# Changing a nanobody against a bacterial PIN domain nuclease

Our target is a bacterial PIN domain nuclease: MPVDVIIDTNIWIDFFGNESDPTLETILSEGRGYLTPIIVSELISGCRNVKDEEQIISLIRDLPVIDCPLDHWERVGYLRRLCQKKGINLTIPDAHIAQCTLDMDGLLLTRDQVFIKAARVIGLRLF

Our starting nanobody, numbered sequentially along the chain: QVQLVESGGGLAQAGGSLRLSCAASGRTSLITSMAWFRQPPGKEREFVAAGGRRMYSTYYADSVKGRFTISRDNAKNTVYLQMNSLKPEDTAVYYCAASRFGPTSDEENYAYWGQGTQVTVSS

Predicted complex (target, then binder):
Amino acid sequence: MPVDVIIDTNIWIDFFGNESDPTLETILSEGRGYLTPIIVSELISGCRNVKDEEQIISLIRDLPVIDCPLDHWERVGYLRRLCQKKGINLTIPDAHIAQCTLDMDGLLLTRDQVFIKAARVIGLRLF
Amino acid sequence: QVQLVESGGGLAQAGGSLRLSCAASGRTSLITSMAWFRQPPGKEREFVAAGGRRMYSTYYADSVKGRFTISRDNAKNTVYLQMNSLKPEDTAVYYCAASRFGPTSDEENYAYWGQGTQVTVSS
């Protein structure tokens, strides 16, 4: 039963840097990949030239971006506070990415170790 | 902010079935996951089942796997626990719980709780 996948920024950066990623390619071919508003911002801010920017704009056009109203941000705050109590320091962007994943009952594809530490605490599923 | 109301408890015979319901109201957008816990007579409250917003992720205590099913009716903002093949050991007060976080068996992660509903299974 395929569930939707949020693909973290560093996975995208490696992919656009010509690294083969069969897992990501499969997720995309199945139409399961999602962006978050913060990942969009991170990708844009990382662009070094017009060609990078054109790639990112095309990606934004082609993939769904999860909607994040005010109650999402309240829950980001609660999630971050829970992790802090357990000694896990999630930045606001990381807590947002995790919360988006929880909101869609999906999976997060990431290499960032902070999510591995947080997963059991917050009920996050990793790809 | 979130209110949970259980119903459907009662008396059953061993081998029988019951379905518990939990209706959520208030700021239900704060709910990411829902769970059932139970407190047997003279024992600590224990985890039964939990599920995420879409019930794609579900978890069950070993003692109920294969007999109990957590499910959801999105139109009614209601979560269910279908309890089949009931045993006297299933006798407990059953509590609905809701979390701002993903489904876990950790009672501490659930901020919202119902009042409980009694389930009694006789042999």

Nothing here has been measured; every structure and every effect on binding is a computed prediction.

Mutant 1. The predicted outcome of N109G is a loss of binding to the target. In the starting design, our first template, N109 in CDR3 hydrogen bonds to the backbone of target V121. Glycine makes no lasting contact, and it may also leave the loop too flexible. We keep the asparagine.

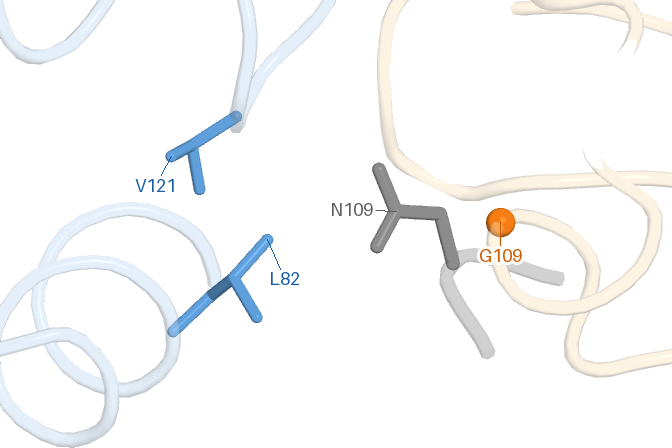
N109G near target L82 and V121, with the old side chain in gray, the new one in orange and target residues in blue. Throughout, dashed lines are the polar contacts of just the one model drawn; only those that persist from model to model count as bonds in the text.

Mutant 2. With Y56V, the binder is predicted to hold the target about as tightly. Valine at this CDR2 position does what tyrosine does, resting against target V3 and D105 and hydrogen bonding to D105 through its backbone. The ring seems dispensable, but the template stays as it is.

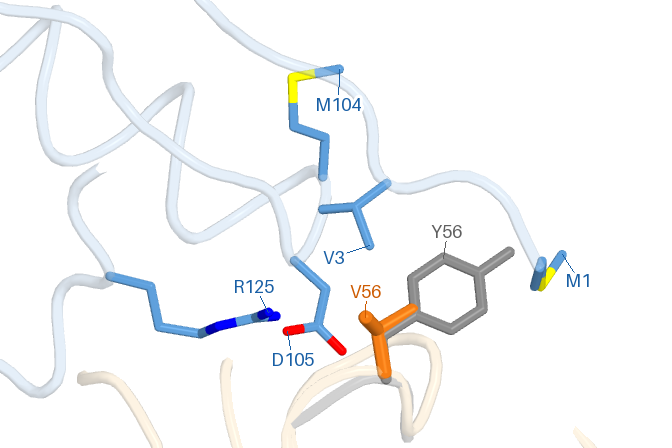
Y56V with target V3, D105 and R125.

Mutant 3. Basically, R53K leaves predicted binding where it is. R53 in CDR2 forms a salt bridge with target D103, while sitting near the like charge of target R75. Lysine keeps both neighbors but loses the bridge, which suggests that this pairing adds little. We stay with arginine.

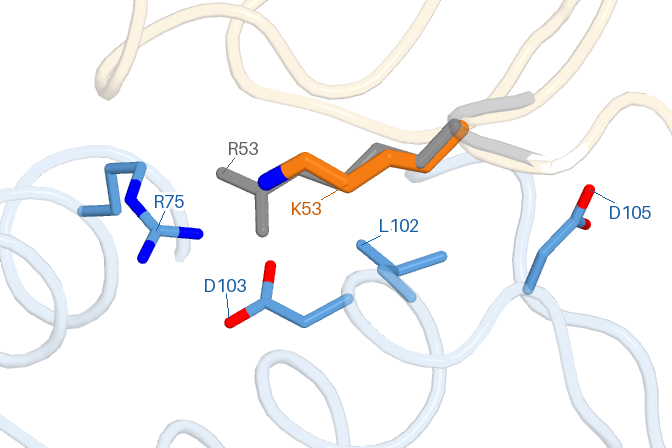
R53K with target R75 and D103.

Mutant 4. The computed outcome of T32D is a large loss of binding. T32 in CDR1 lies against target L102, and with aspartate the complex has no reliable predicted arrangement, so we have no new contacts to read. Pressing a charge against a leucine is a plausible cause. The change is dropped.

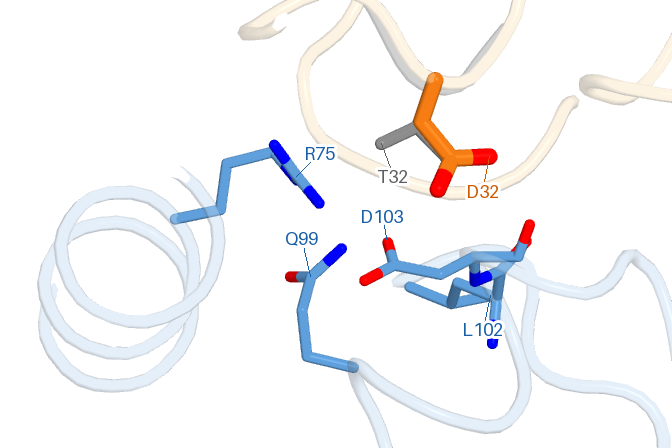
T32D with target R75, L102 and D103.

Mutant 5. With G52Y, the modelled binder holds the target far less tightly. G52 in CDR2 only grazes target D105, and the mutant cannot be placed on the target with any certainty. Probably there is no room for a ring, or the loop needs a backbone shape that suits glycine. The glycine stays.

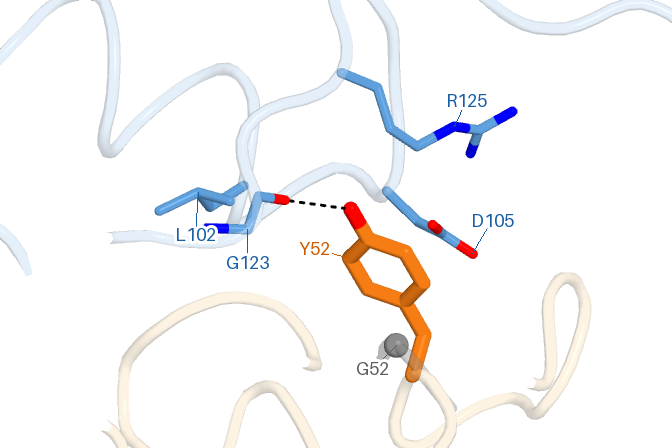
G52Y with target L102, D105 and R125.

Mutant 6. Basically, S57D pushes predicted binding downward. S57 in CDR2 hydrogen bonds to target D105 through both backbone and side chain. Aspartate gains a salt bridge with target R125, but gives up the side-chain bond and puts a negative charge beside D105. That cost appears to outweigh the new bridge, so we keep serine.

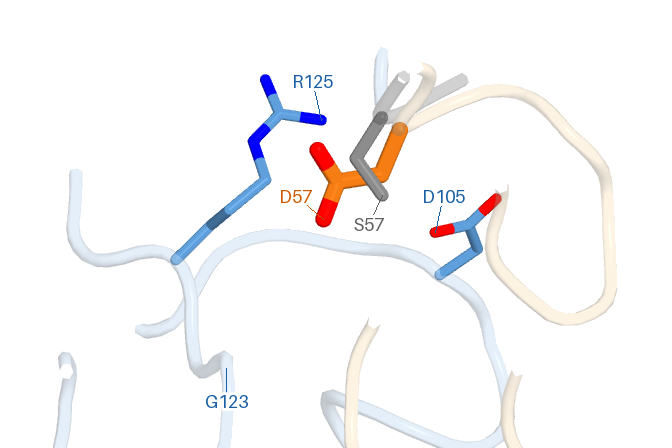
S57D with target D105 and R125.

Mutant 7. The expected outcome of Y56Q is no real change in binding. Glutamine loses tyrosine's contact with target V3, keeps the backbone hydrogen bond to target D105 and adds one to target R125. With valine also tolerated, the backbone seems to matter more here than the side chain. The template is unchanged.

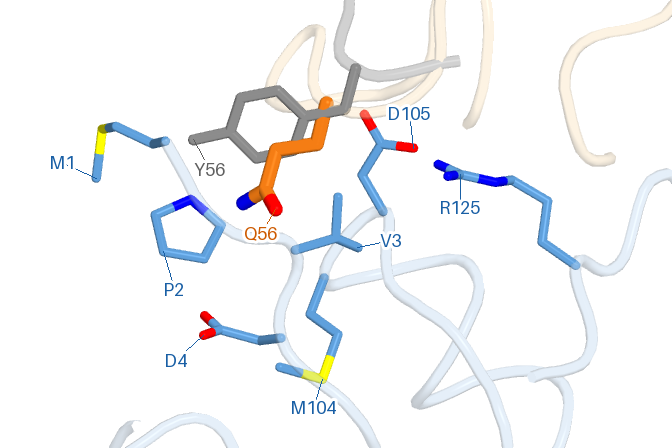
Y56Q with target V3, D105 and R125.

Mutant 8. With R54L, the binder appears in the model to bind just as tightly. R54 in CDR2 makes a salt bridge with target D4 and a hydrogen bond to the backbone of target M104. Leucine loses both, yet still lies against M104 and target D105 and keeps its backbone bond to D105. The charge looks optional, though we retain arginine.

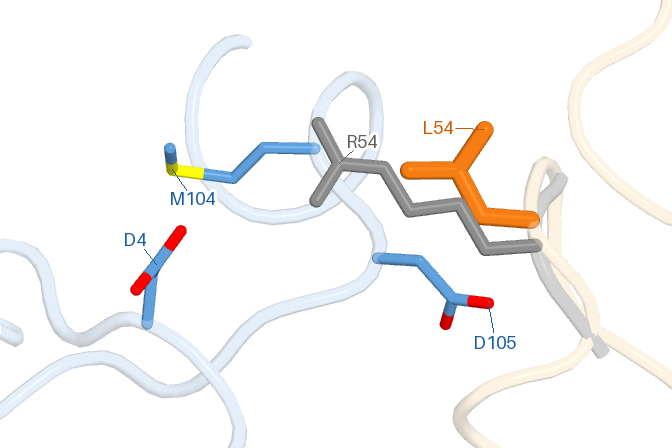
R54L with target D4, M104 and D105.

Mutant 9. Basically, F101I makes little difference to predicted binding. F101 in CDR3 covers a hydrophobic patch of target Y78, L79, L82 and I122, whereas isoleucine reaches only I122. We might expect a penalty, and the contacts do not explain its absence. Phenylalanine remains in the template.

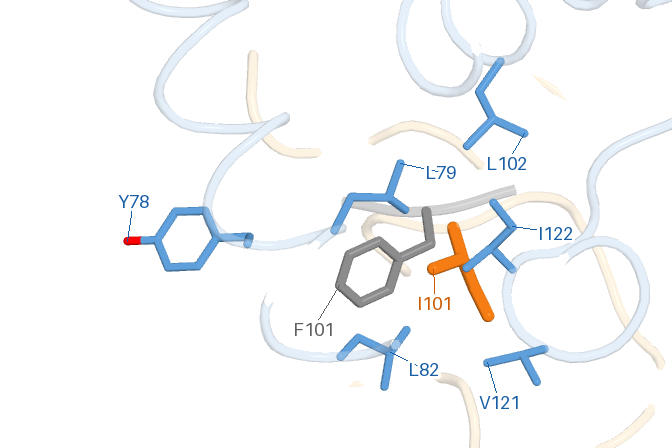
F101I with target Y78, L79, L82 and I122.

Mutant 10. The predicted outcome of R27N is weaker binding. R27 in CDR1 forms a salt bridge with E74 on a target helix, while the shorter, neutral asparagine finds no stable partner. Unlike the bridges from binder positions 53 and 54, this one seems to count. We keep R27.

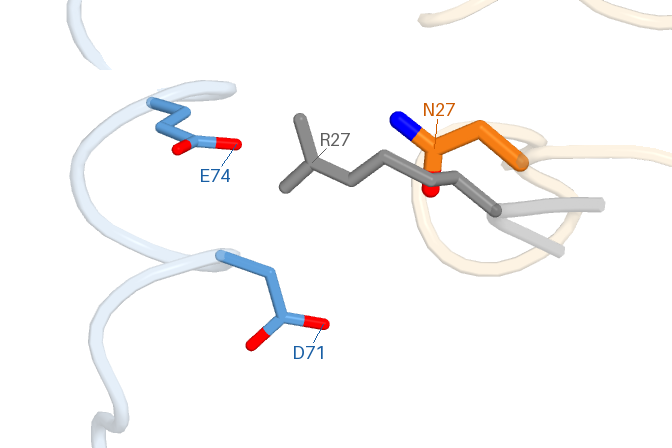
R27N with target D71 and E74.

Mutant 11. With R54I, the binder is expected to bind less tightly. Isoleucine still touches target D105, but loses the bridge to target D4, the contacts with target M104 and the backbone bond to D105. Leucine loses that bridge too without harm, so the likelier problem is that branching next to the backbone disturbs the fit of CDR2. We set this mutant aside.

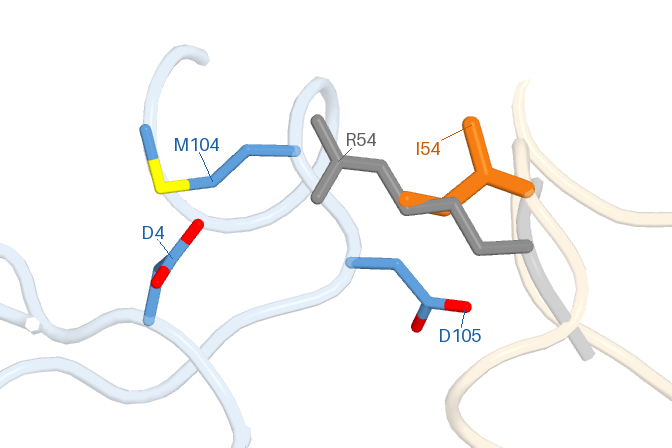
R54I with target D4, M104 and D105.

Mutant 12. Basically, N109T pushes predicted binding upward. Threonine gives up the hydrogen bond to target V121 and only brushes V121 and target L82. The gains come elsewhere: binder T32 hydrogen bonds to target R75, while binder R100 settles against R75 and bonds through its backbone to target Q99. Perhaps threonine supports a CDR3 shape that glycine cannot. This mutant becomes the template.

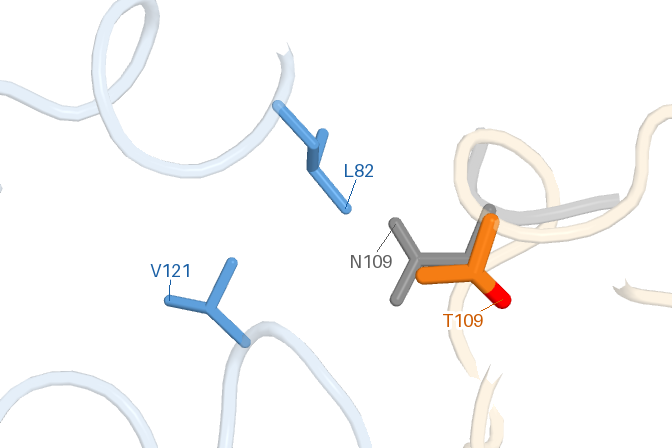
N109T with target L82 and V121.

Mutant 13. The computed outcome of T32V is a gain in binding. Valine replaces threonine's hydroxyl with a methyl group, so the hydrogen bond to target R75 goes, and the side chain now nestles against both R75 and target L102. Together with the aspartate result, this suggests a largely nonpolar site. The template now carries T32V/N109T.

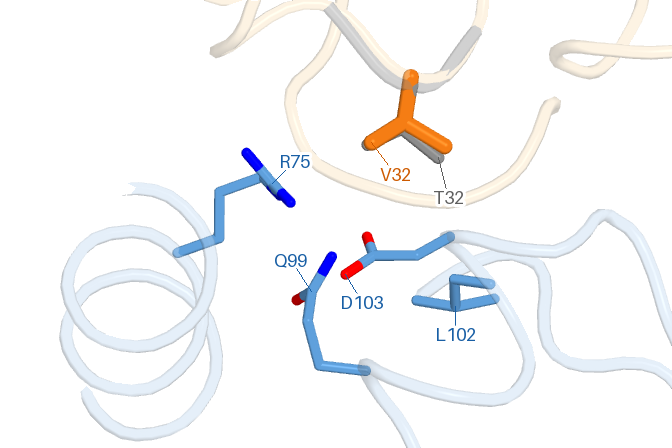
T32V with target R75 and L102.

Mutant 14. With V32I, the modelled binder holds the target less tightly. Isoleucine touches the same target residues, R75 and L102, but binder S29 loses a hydrogen bond to target D71, and binder R53 loses one to the backbone of target D103. One extra carbon may be enough to nudge the neighboring loops out of place. Valine stays.

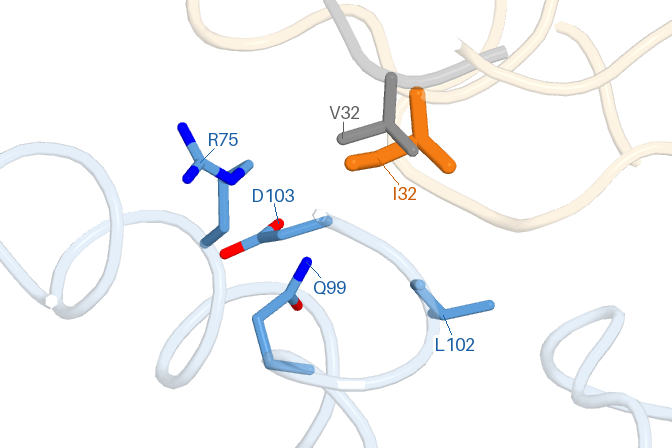
V32I with target R75, L102 and D103.

Mutant 15. Basically, R54N moves predicted binding neither up nor down. Asparagine loses the salt bridge with target D4, gains a hydrogen bond to the backbone of target M104 and preserves the backbone bond to target D105. That last bond is shared by all the tolerated residues here and missing with isoleucine. The template keeps arginine.

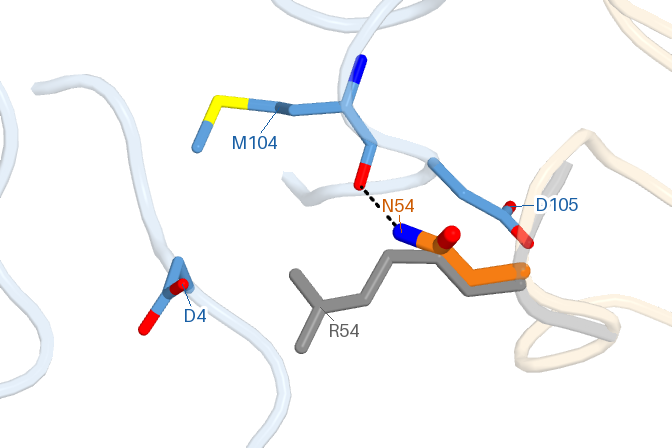
R54N with target D4, M104 and D105.

Mutant 16. The expected outcome of Y56V, now made on the T32V/N109T template, is no real change in binding. Valine no longer leans on target D105 as tyrosine does, but it still touches target V3 and keeps the backbone bond to D105. Again the side chain seems secondary, and we leave tyrosine in place.

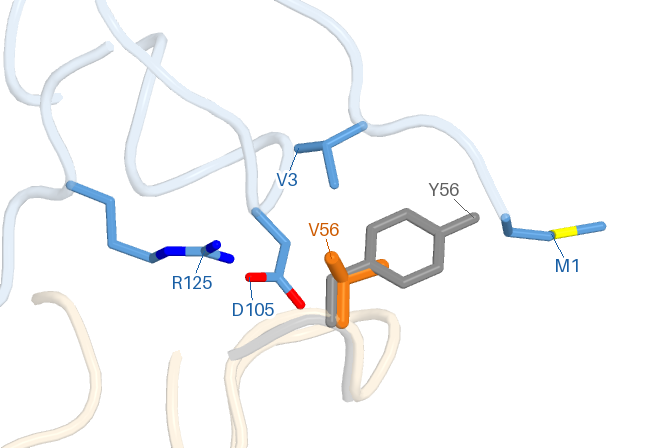
Y56V on the T32V/N109T template, with target V3 and D105.

Mutant 17. With R100Y, the binder is predicted to bind the target more tightly. At this CDR3 position, arginine and tyrosine both lie against target R75 and Y78 and make a backbone hydrogen bond to target Q99, so the contacts alone do not explain the gain. Plausibly, a neutral aromatic ring suits an arginine and a tyrosine better than another positive charge does. We carry this change forward.

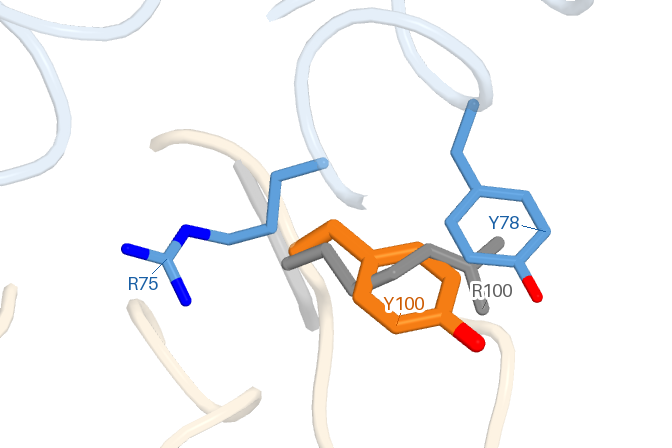
R100Y with target R75 and Y78.

The best design overall is T32V/R100Y/N109T, with a confidently modelled interface and far stronger predicted binding than the start: QVQLVESGGGLAQAGGSLRLSCAASGRTSLIVSMAWFRQPPGKEREFVAAGGRRMYSTYYADSVKGRFTISRDNAKNTVYLQMNSLKPEDTAVYYCAASYFGPTSDEETYAYWGQGTQVTVSS

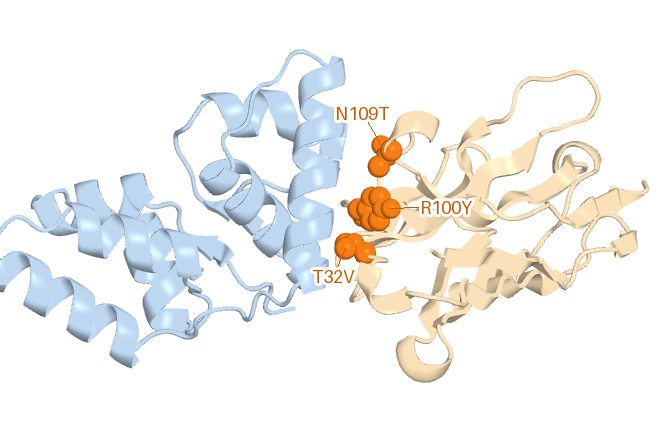
The whole final complex, with the target in pale blue, the binder in pale orange and the side chains that differ from the start as orange spheres.

So what does this target want from a binder? Along its helices, the predictions favor arginine at binder position 27, facing the acidic D71 and E74; a small nonpolar valine at 32, against R75 and L102; and tyrosine at 100, against R75 and Y78. Binder F101 covers the hydrophobic patch beside it, although isoleucine does about as well, and binder G102 pairs its backbone with that of target I122. At binder position 109, threonine is preferred, apparently for an indirect effect.

Around target D105, the predictions favor backbone hydrogen bonds from binder residues 54 to 56, with glycine at 52 and serine's hydroxyl at 57. Binder positions 53, 54 and 56 allow some freedom of side chain. The changes predicted to hurt, most of all the first two, are aspartate at 32, a bulky ring at 52, isoleucine at 32 or 54, a negative charge at 57, a short neutral residue at 27 and glycine at 109.